Shaping a minibinder against the toxin PasT

The target is PasT, a persistence and stress-resistance toxin from Pseudomonadota. Its binding site combines a helical stretch, strands and neighbouring loops, and offers several leucine and phenylalanine side chains, with arginines around them.

Target sequence: MPTIRRSALVEHSAAHMFDLVNDVQAYPRRFRWCSGATVLEQGEDRLVARLDLGLGSFSTWFMTENTLERPHSIDMQLRDGPFKQLHGRWEFHALAEDACKVTLTLEFEPSSRLLGPALAIGFQGLADRMVNDFVRVADEG

Starting binder sequence: EDEVEKKLAKLIKSALKEASKMDEESAIEFISKFLEEIANDPEIISEFDDEEEVERFLKELRSFLIIQLLLPFYSD

Folding the sequences together gives this model.
Amino acid sequence: MPTIRRSALVEHSAAHMFDLVNDVQAYPRRFRWCSGATVLEQGEDRLVARLDLGLGSFSTWFMTENTLERPHSIDMQLRDGPFKQLHGRWEFHALAEDACKVTLTLEFEPSSRLLGPALAIGFQGLADRMVNDFVRVADEG
Amino acid sequence: EDEVEKKLAKLIKSALKEASKMDEESAIEFISKFLEEIANDPEIISEFDDEEEVERFLKELRSFLIIQLLLPFYSD
Repeated sequence: MPTIRRSALVEHSAAHMFDLVNDVQAYPRRFRWCSGATVLEQGEDRLVARLDLGLGSFSTWFMTENTLERPHSIDMQLRDGPFKQLHGRWEFHALAEDACKVTLTLEFEPSSRLLGPALAIGFQGLADRMVNDFVRVADEG
Repeated sequence: EDEVEKKLAKLIKSALKEASKMDEESAIEFISKFLEEIANDPEIISEFDDEEEVERFLKELRSFLIIQLLLPFYSD
């Protein structure tokens, strides 16, 4: 199963970065690539959400069930969407009171071998964009 | 097998390169036509055993193309 990983060192606490990533309803106003976000279930250790990407009729979406362990991790399991299998994990490793290492790991299984290499490149691009955007949002306050 | 995968990879690369030179609405229309061409390409479609496999392949390809277009158009 292909695995994609992107890390960044940030001058923000692990708890701050966890809360930023977990605030899924804020995604459409914070990220131009996200056109919508709907929270279906929410609790201290669980979040079920749908994210929409794209414009109008040329769009796609994911629905994930997220298992939360604040401030350490968010596990995202694809529940419904256009891909066969997709699992994501955010990790927030505290380095100091005001610093952490943020890591996004994506694992996926393509529905067809014909798309394996393309999906790997596409998901690496998505992971890179998401981490960079969260670092930017955190730095902008 | 490998030849169909290489053909598809070349087609995708060319389509994304061409679409990246267009405005957003033109790129969407171009990629939509590209998807239709893939759906009607017997060499590619013959790699799948049934319509359900074809539908999943095309759905995945479409989502990949959307994501790839969003990155350069909306990258801040």

The binder has 76 residues in four helices. Its fourth helix runs along the site, meeting the target's Phe83, Leu115 and Leu119, while the first and third helices touch the target's Leu114 and the second touches Leu55 and Phe58. Every structure and binding effect described here is computed, not measured. Each round makes replacements in the working design, the best binder so far, and is compared with it.

The first round combines Glu5→Asp + Glu47→Val + Leu71→Lys. Both glutamates rest on the target's Leu114, Glu47 also forms a salt bridge with its Arg113, and Leu71 lies against its Arg129. Predicted affinity decreases. Asp5 still reaches Leu114, but Val47 has no steady partner and Lys71 only grazes Arg129. Losing the salt bridge and placing a positive charge near an arginine could both contribute.

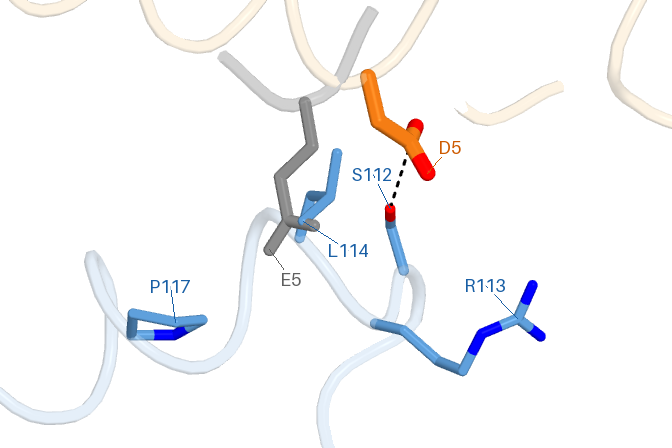
Glu5→Asp near the target's Arg113, Leu114 and Pro117, with the old side chain gray, the new one orange and target residues blue. These views use one predicted model apiece and draw its polar contacts as dashes; the description keeps to bonds found in a majority of the models.

Round two tries Ile28→Met + Ile67→Thr + Gln68→Tyr, at positions touching the target's Phe58, Phe83 and Gly122, respectively. The variant is a poorer predicted binder. Met28 and Tyr68 keep their partners, while Thr67 trades Phe83 for Leu126. A small polar residue may suit this hydrophobic patch less well than isoleucine, although its effect is not isolated.

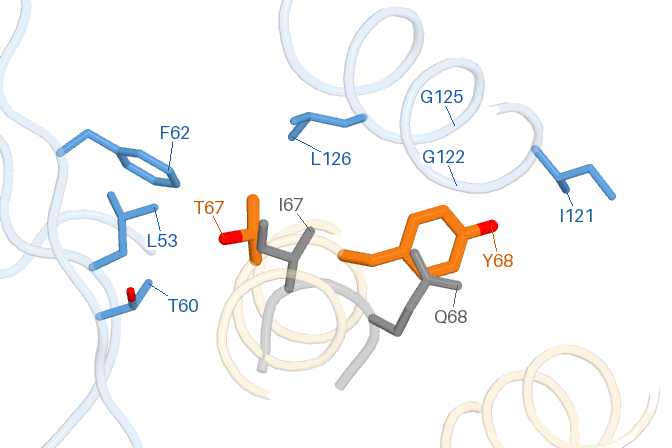
Ile67→Thr + Gln68→Tyr with the target's Ile121, Gly122 and Leu126.

Next comes Glu60→Gly + Asp76→Asn. Glu60 lies among the target's Phe83, Pro110, Leu115 and Leu119 and hydrogen-bonds to both the side chain and backbone of Ser111; Asp76 just brushes the target's Arg32 and Arg129. The pair is expected to reduce affinity. Asn76 remains peripheral, while Gly60 gives up the hydrogen bonds and close packing, making it the likelier cause.

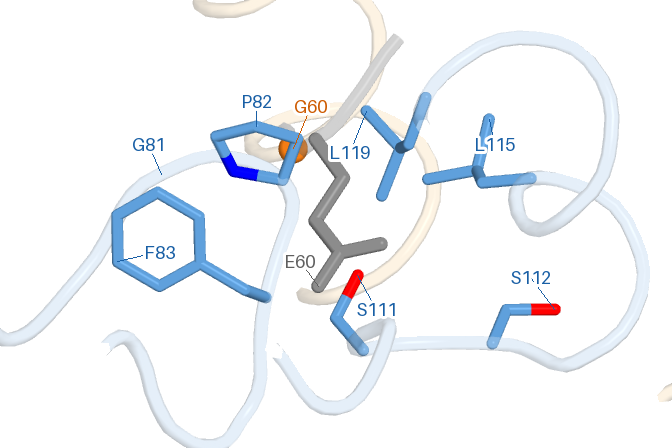
Glu60→Gly with the target's Pro82, Phe83, Ser111 and Leu115.

Round four, Glu60→Ala + Arg62→Asn, changes the same glutamate along with an arginine that hydrogen-bonds to the backbone of the target's Ser59. It underperforms in silico. The complex cannot be modelled with confidence, so there are no new contacts to read, though shortening both side chains may remove two polar anchors.

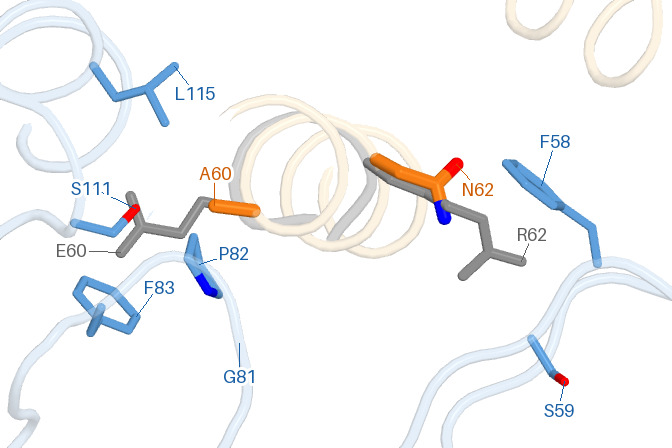
Glu60→Ala + Arg62→Asn near the target's Ser59, Phe83 and Ser111.

With Ile28→Thr + Glu60→Pro, the binder's contacts at the target's Phe58 and Ser111 are both in play. This is expected to be a weaker binder. Again the placement is too uncertain to interpret, but proline cannot reproduce glutamate's hydrogen bonds and tends to disrupt a helix.

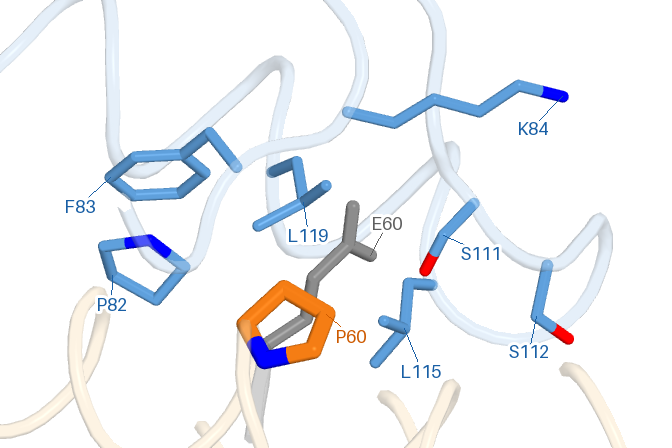
Glu60→Pro near the target's Phe83, Ser111 and Leu115.

Round six introduces Glu24→Trp + Ser75→Asp. Glu24 sits against the target's Leu55, and Ser75 hardly reaches its Arg129. Predicted affinity is essentially unchanged. Trp24 spans Leu55 and Phe58, and Asp75 makes a salt bridge with Arg129, but the binder's Tyr74 loses Leu55. The gains and the loss may offset each other.

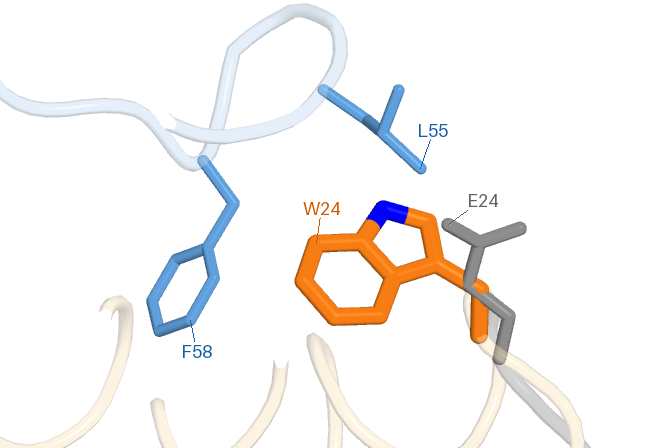
Glu24→Trp beside the target's Leu55 and Phe58.

Glu24→Gln + Glu60→Gly + Ser75→Asn revisits the residues facing the target's Leu55, Ser111 and Arg129. Predicted affinity decreases. Gln24 and Asn75 behave much like their predecessors, whereas Gly60 makes only glancing contacts and the binder's Lys59 and Ser63 slip off the target's Pro82. Suspicion again falls on position 60.

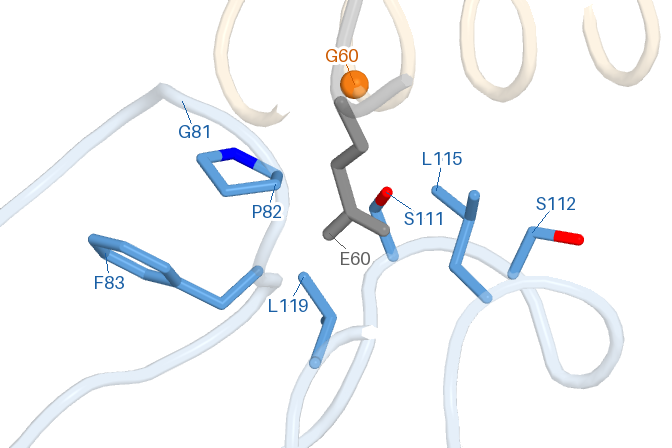
Glu60→Gly with the target's Gly81, Pro82, Ser111 and Leu115.

Round eight pairs Ile66→Val + Gln68→Glu. Ile66 covers the target's strand from Phe58 to Thr60, and Gln68 lies over its Gly122. The variant performs about equally in silico. Both new residues keep those contacts, suggesting that the strand does not need isoleucine's extra carbon.

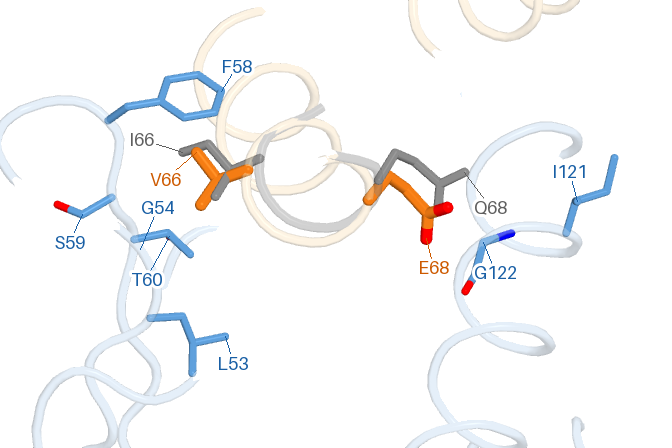
Ile66→Val + Gln68→Glu with the target's Phe58, Ser59, Thr60 and Gly122.

Asp76→Glu lengthens the binder's terminal residue, which is only loosely in touch with the target's Arg32 and Arg129. Little change in affinity is expected. Glu76 finds no lasting partner, consistent with a terminus that contributes little.

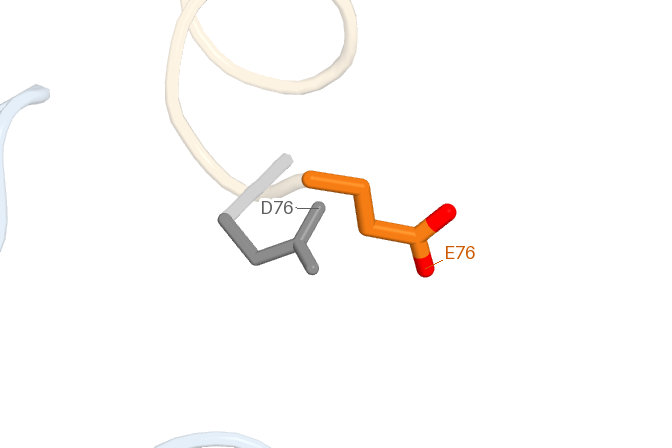
Asp76→Glu, with no target residue close enough to be drawn.

Round ten makes Glu60→Gly alone, removing the side chain that bonds to the target's Ser111. The result is a poorer predicted binder. Glycine scarcely meets Pro82, Ser111 or Leu115, and the binder's Phe48 and Lys59 lose the target's Ser112 and Pro82. This replacement is therefore unfavorable by itself, probably because glutamate packs with its aliphatic stem while its carboxylate accepts hydrogen bonds. Glycine's low helix propensity may add to the cost.

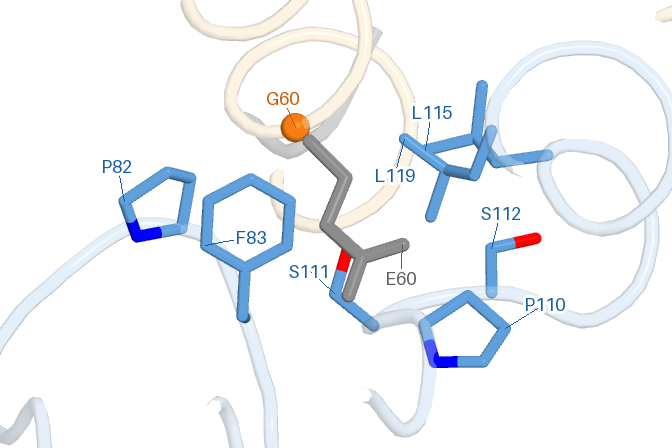
Glu60→Gly with the target's Phe83, Pro110, Ser111 and Leu119.

Glu24→Ala + Leu61→Tyr changes residues resting on the target's Leu55 and Leu115. The combination is expected to reduce affinity. Tyr61 retains Leu115, but Ala24 falls out of contact, and the binder's Leu70 and Tyr74 lose the target's Leu53 and Leu55. Thinner coverage of those leucines or the bulk of tyrosine could be responsible.

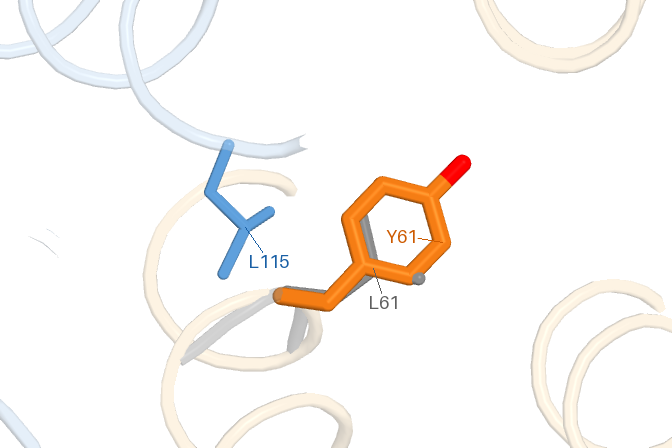
Leu61→Tyr beside the target's Leu115.

Round twelve tests Phe64→Val, where the aromatic ring presses on Ala118, Leu119 and Gly122 of the target's helix. Predicted affinity increases greatly, and this becomes the working design. Val64 keeps Ala118 and Leu119, while the binder's Ile67 now reaches Gly122, and its Gln68 meets Ile121 and hydrogen-bonds to the backbone of Ala118. Alanine and glycine leave the target's backbone close to the surface, so the ring probably held the helices apart, and valine lets them settle together.

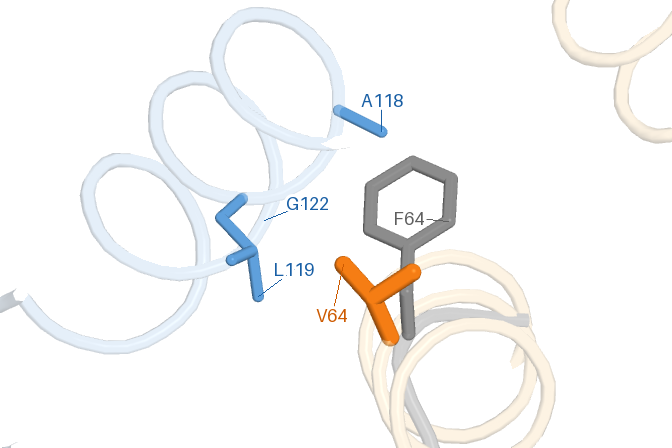
Phe64→Val against the target's Ala118, Leu119 and Gly122.

Leu35→His alters a second-helix residue that only skims the target's Phe58. The variant is expected to be a much weaker binder. His35 makes no steady target contact, Glu60 loses the target's Leu119 and a backbone hydrogen bond to Lys84, and Ile67 loses Leu126, although a few contacts appear elsewhere. The small direct contact hardly explains so large an effect; leucine may support the packing of the binder's own helices.

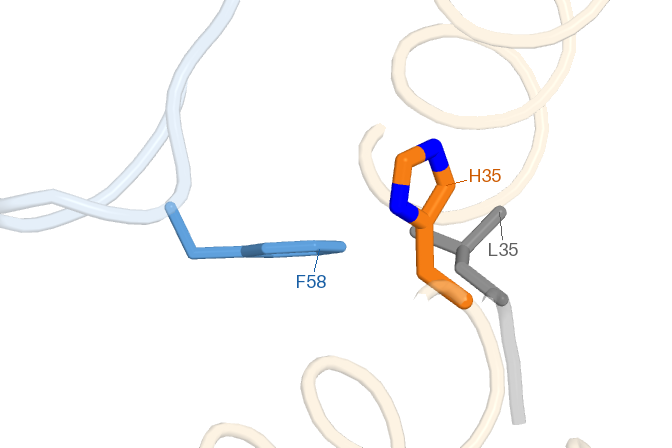
Leu35→His near the target's Phe58.

Round fourteen combines Glu60→Phe + Leu71→Lys. In the working design, Glu60 hydrogen-bonds to the target's Lys84 and Ser111, while Leu71 lies on its Gly125 and Arg129. The variant underperforms badly in silico. Phe60 finds hydrophobic partners, including Phe83 and Phe123, but loses the hydrogen bonds, and Lys71 is nearly disengaged. The whole binder shifts, pulling Ile28 and Ile31 off the target's Phe58. Hydrophobic bulk appears not to substitute for the polar anchor, though the lysine may share the blame.

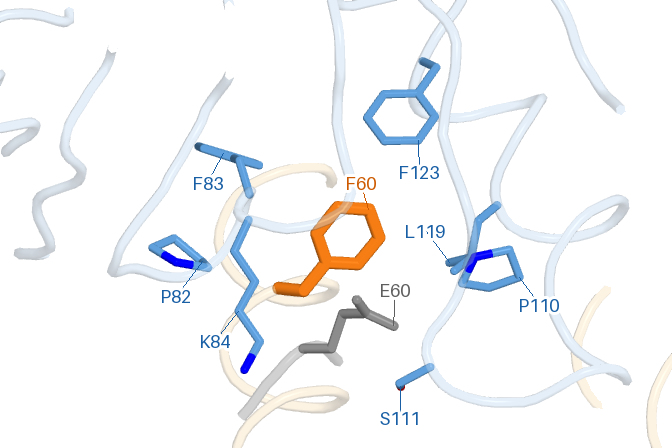
Glu60→Phe among the target's Pro82, Phe83, Leu119 and Phe123.

In Glu3→Lys + Ile66→Val, the glutamate has no regular partner and the isoleucine covers the target's Phe58, Ser59 and Thr60. This is a better predicted binder, and both replacements are carried forward. Lys3 stays out of contact and Val66 holds the same strand, while the binder's Leu65 gains the target's Phe58 and Ile67 gains Phe123. A closer fit or altered charge might explain it, but valine brought no gain in its earlier pairing, and neither replacement can be credited alone.

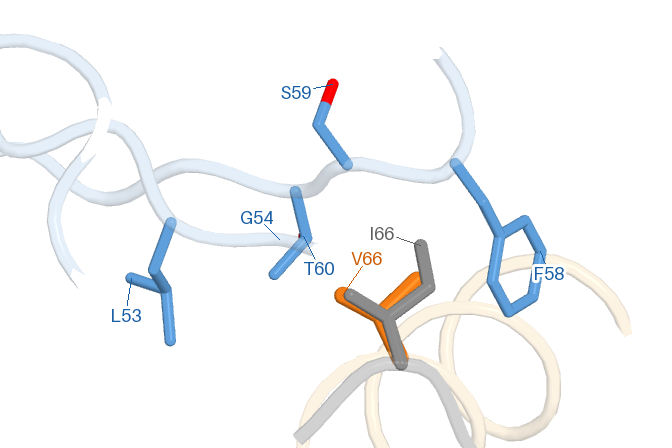
Ile66→Val over the target's Phe58, Ser59 and Thr60.

Round sixteen makes Ala9→Phe at a first-helix position with no steady target contact. Predicted affinity decreases. The ring reaches the target's Pro117, Ala118 and Ile121, but Leu35 loses Phe58, and Glu60 loses Leu119 and its bond to Lys84. The added bulk seems to buy new contacts by disturbing established ones.

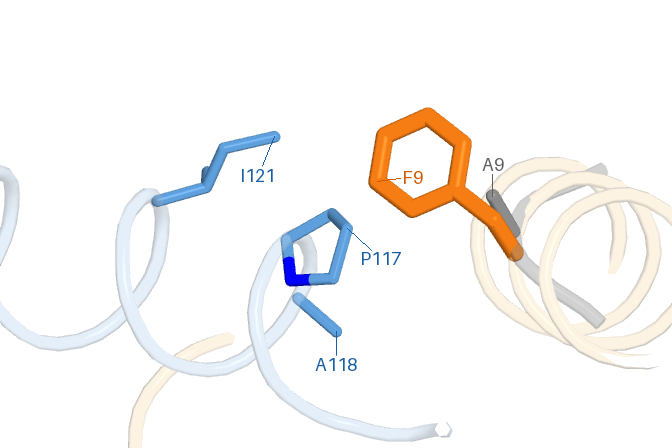
Ala9→Phe against the target's Pro117, Ala118 and Ile121.

Round seventeen brings Ser32→Arg + Ser63→Ala + Asp76→Asn. The binder's Ser32 has no stable partner, Ser63 hydrogen-bonds to the target's Thr60 and touches Pro82 and Phe83, and Asp76 grazes the target's Arg32. The trio is expected to enhance affinity and enters the working design. The binder's new Arg32 lies along the target's Phe58 and hydrogen-bonds to the side chain and backbone of Ser57. Ala63 keeps its packing without the hydrogen bond, and Asn76 is free of the target. Arginine's reach and alanine's nonpolar, helix-favoring character are both plausible contributors.

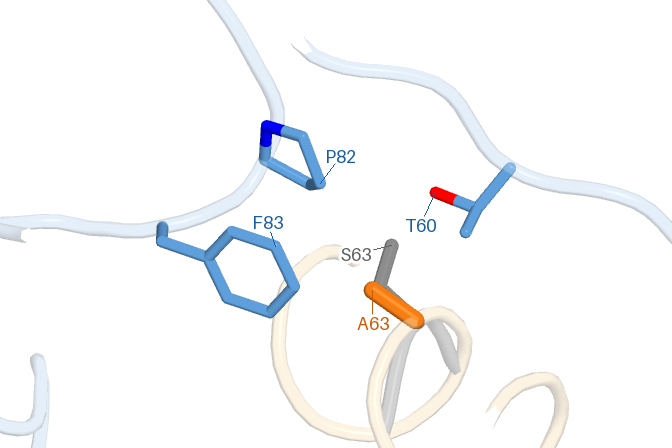
Ser63→Ala with the target's Thr60, Pro82 and Phe83.

This is the best design overall, carrying Glu3→Lys + Ser32→Arg + Ser63→Ala + Phe64→Val + Ile66→Val + Asp76→Asn. It is a far better predicted binder than the start, with a confidently modelled interface.

Final binder sequence: EDKVEKKLAKLIKSALKEASKMDEESAIEFIRKFLEEIANDPEIISEFDDEEEVERFLKELRAVLVIQLLLPFYSN

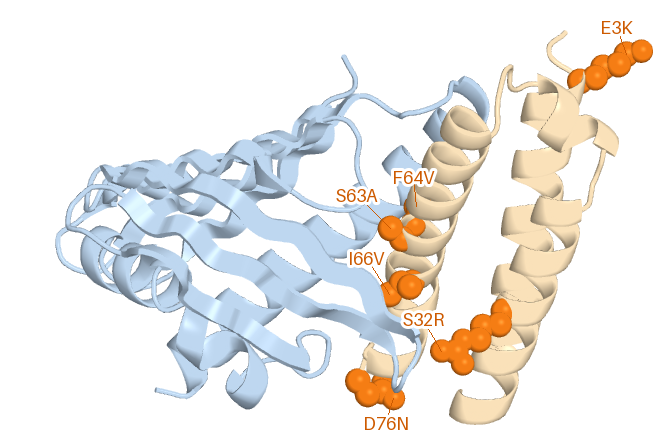
The final complex, with the target pale blue, the binder pale orange and side chains differing from the start as orange spheres.

The predictions favor a closely seated fourth helix, with glutamate at binder position 60 bonding to the target's Ser111 and a compact hydrophobic residue, valine, at 64 against its Ala118 and Leu119. They support keeping Leu35 and, less directly, nonpolar residues at 28, 61, 67 and 71, plus the polar links from Glu47 to the target's Arg113 and Arg62 to its Ser59. Arg32, Ala63 and Val66 belong to favorable combinations, while the binder's last two residues appear tolerant. The predictions argue against removing Glu60, placing phenylalanine at 9 or 64, or putting histidine at 35, and more tentatively against lysine at 71 beside the target's Arg129. Added contacts seem useful only when the central fit is preserved.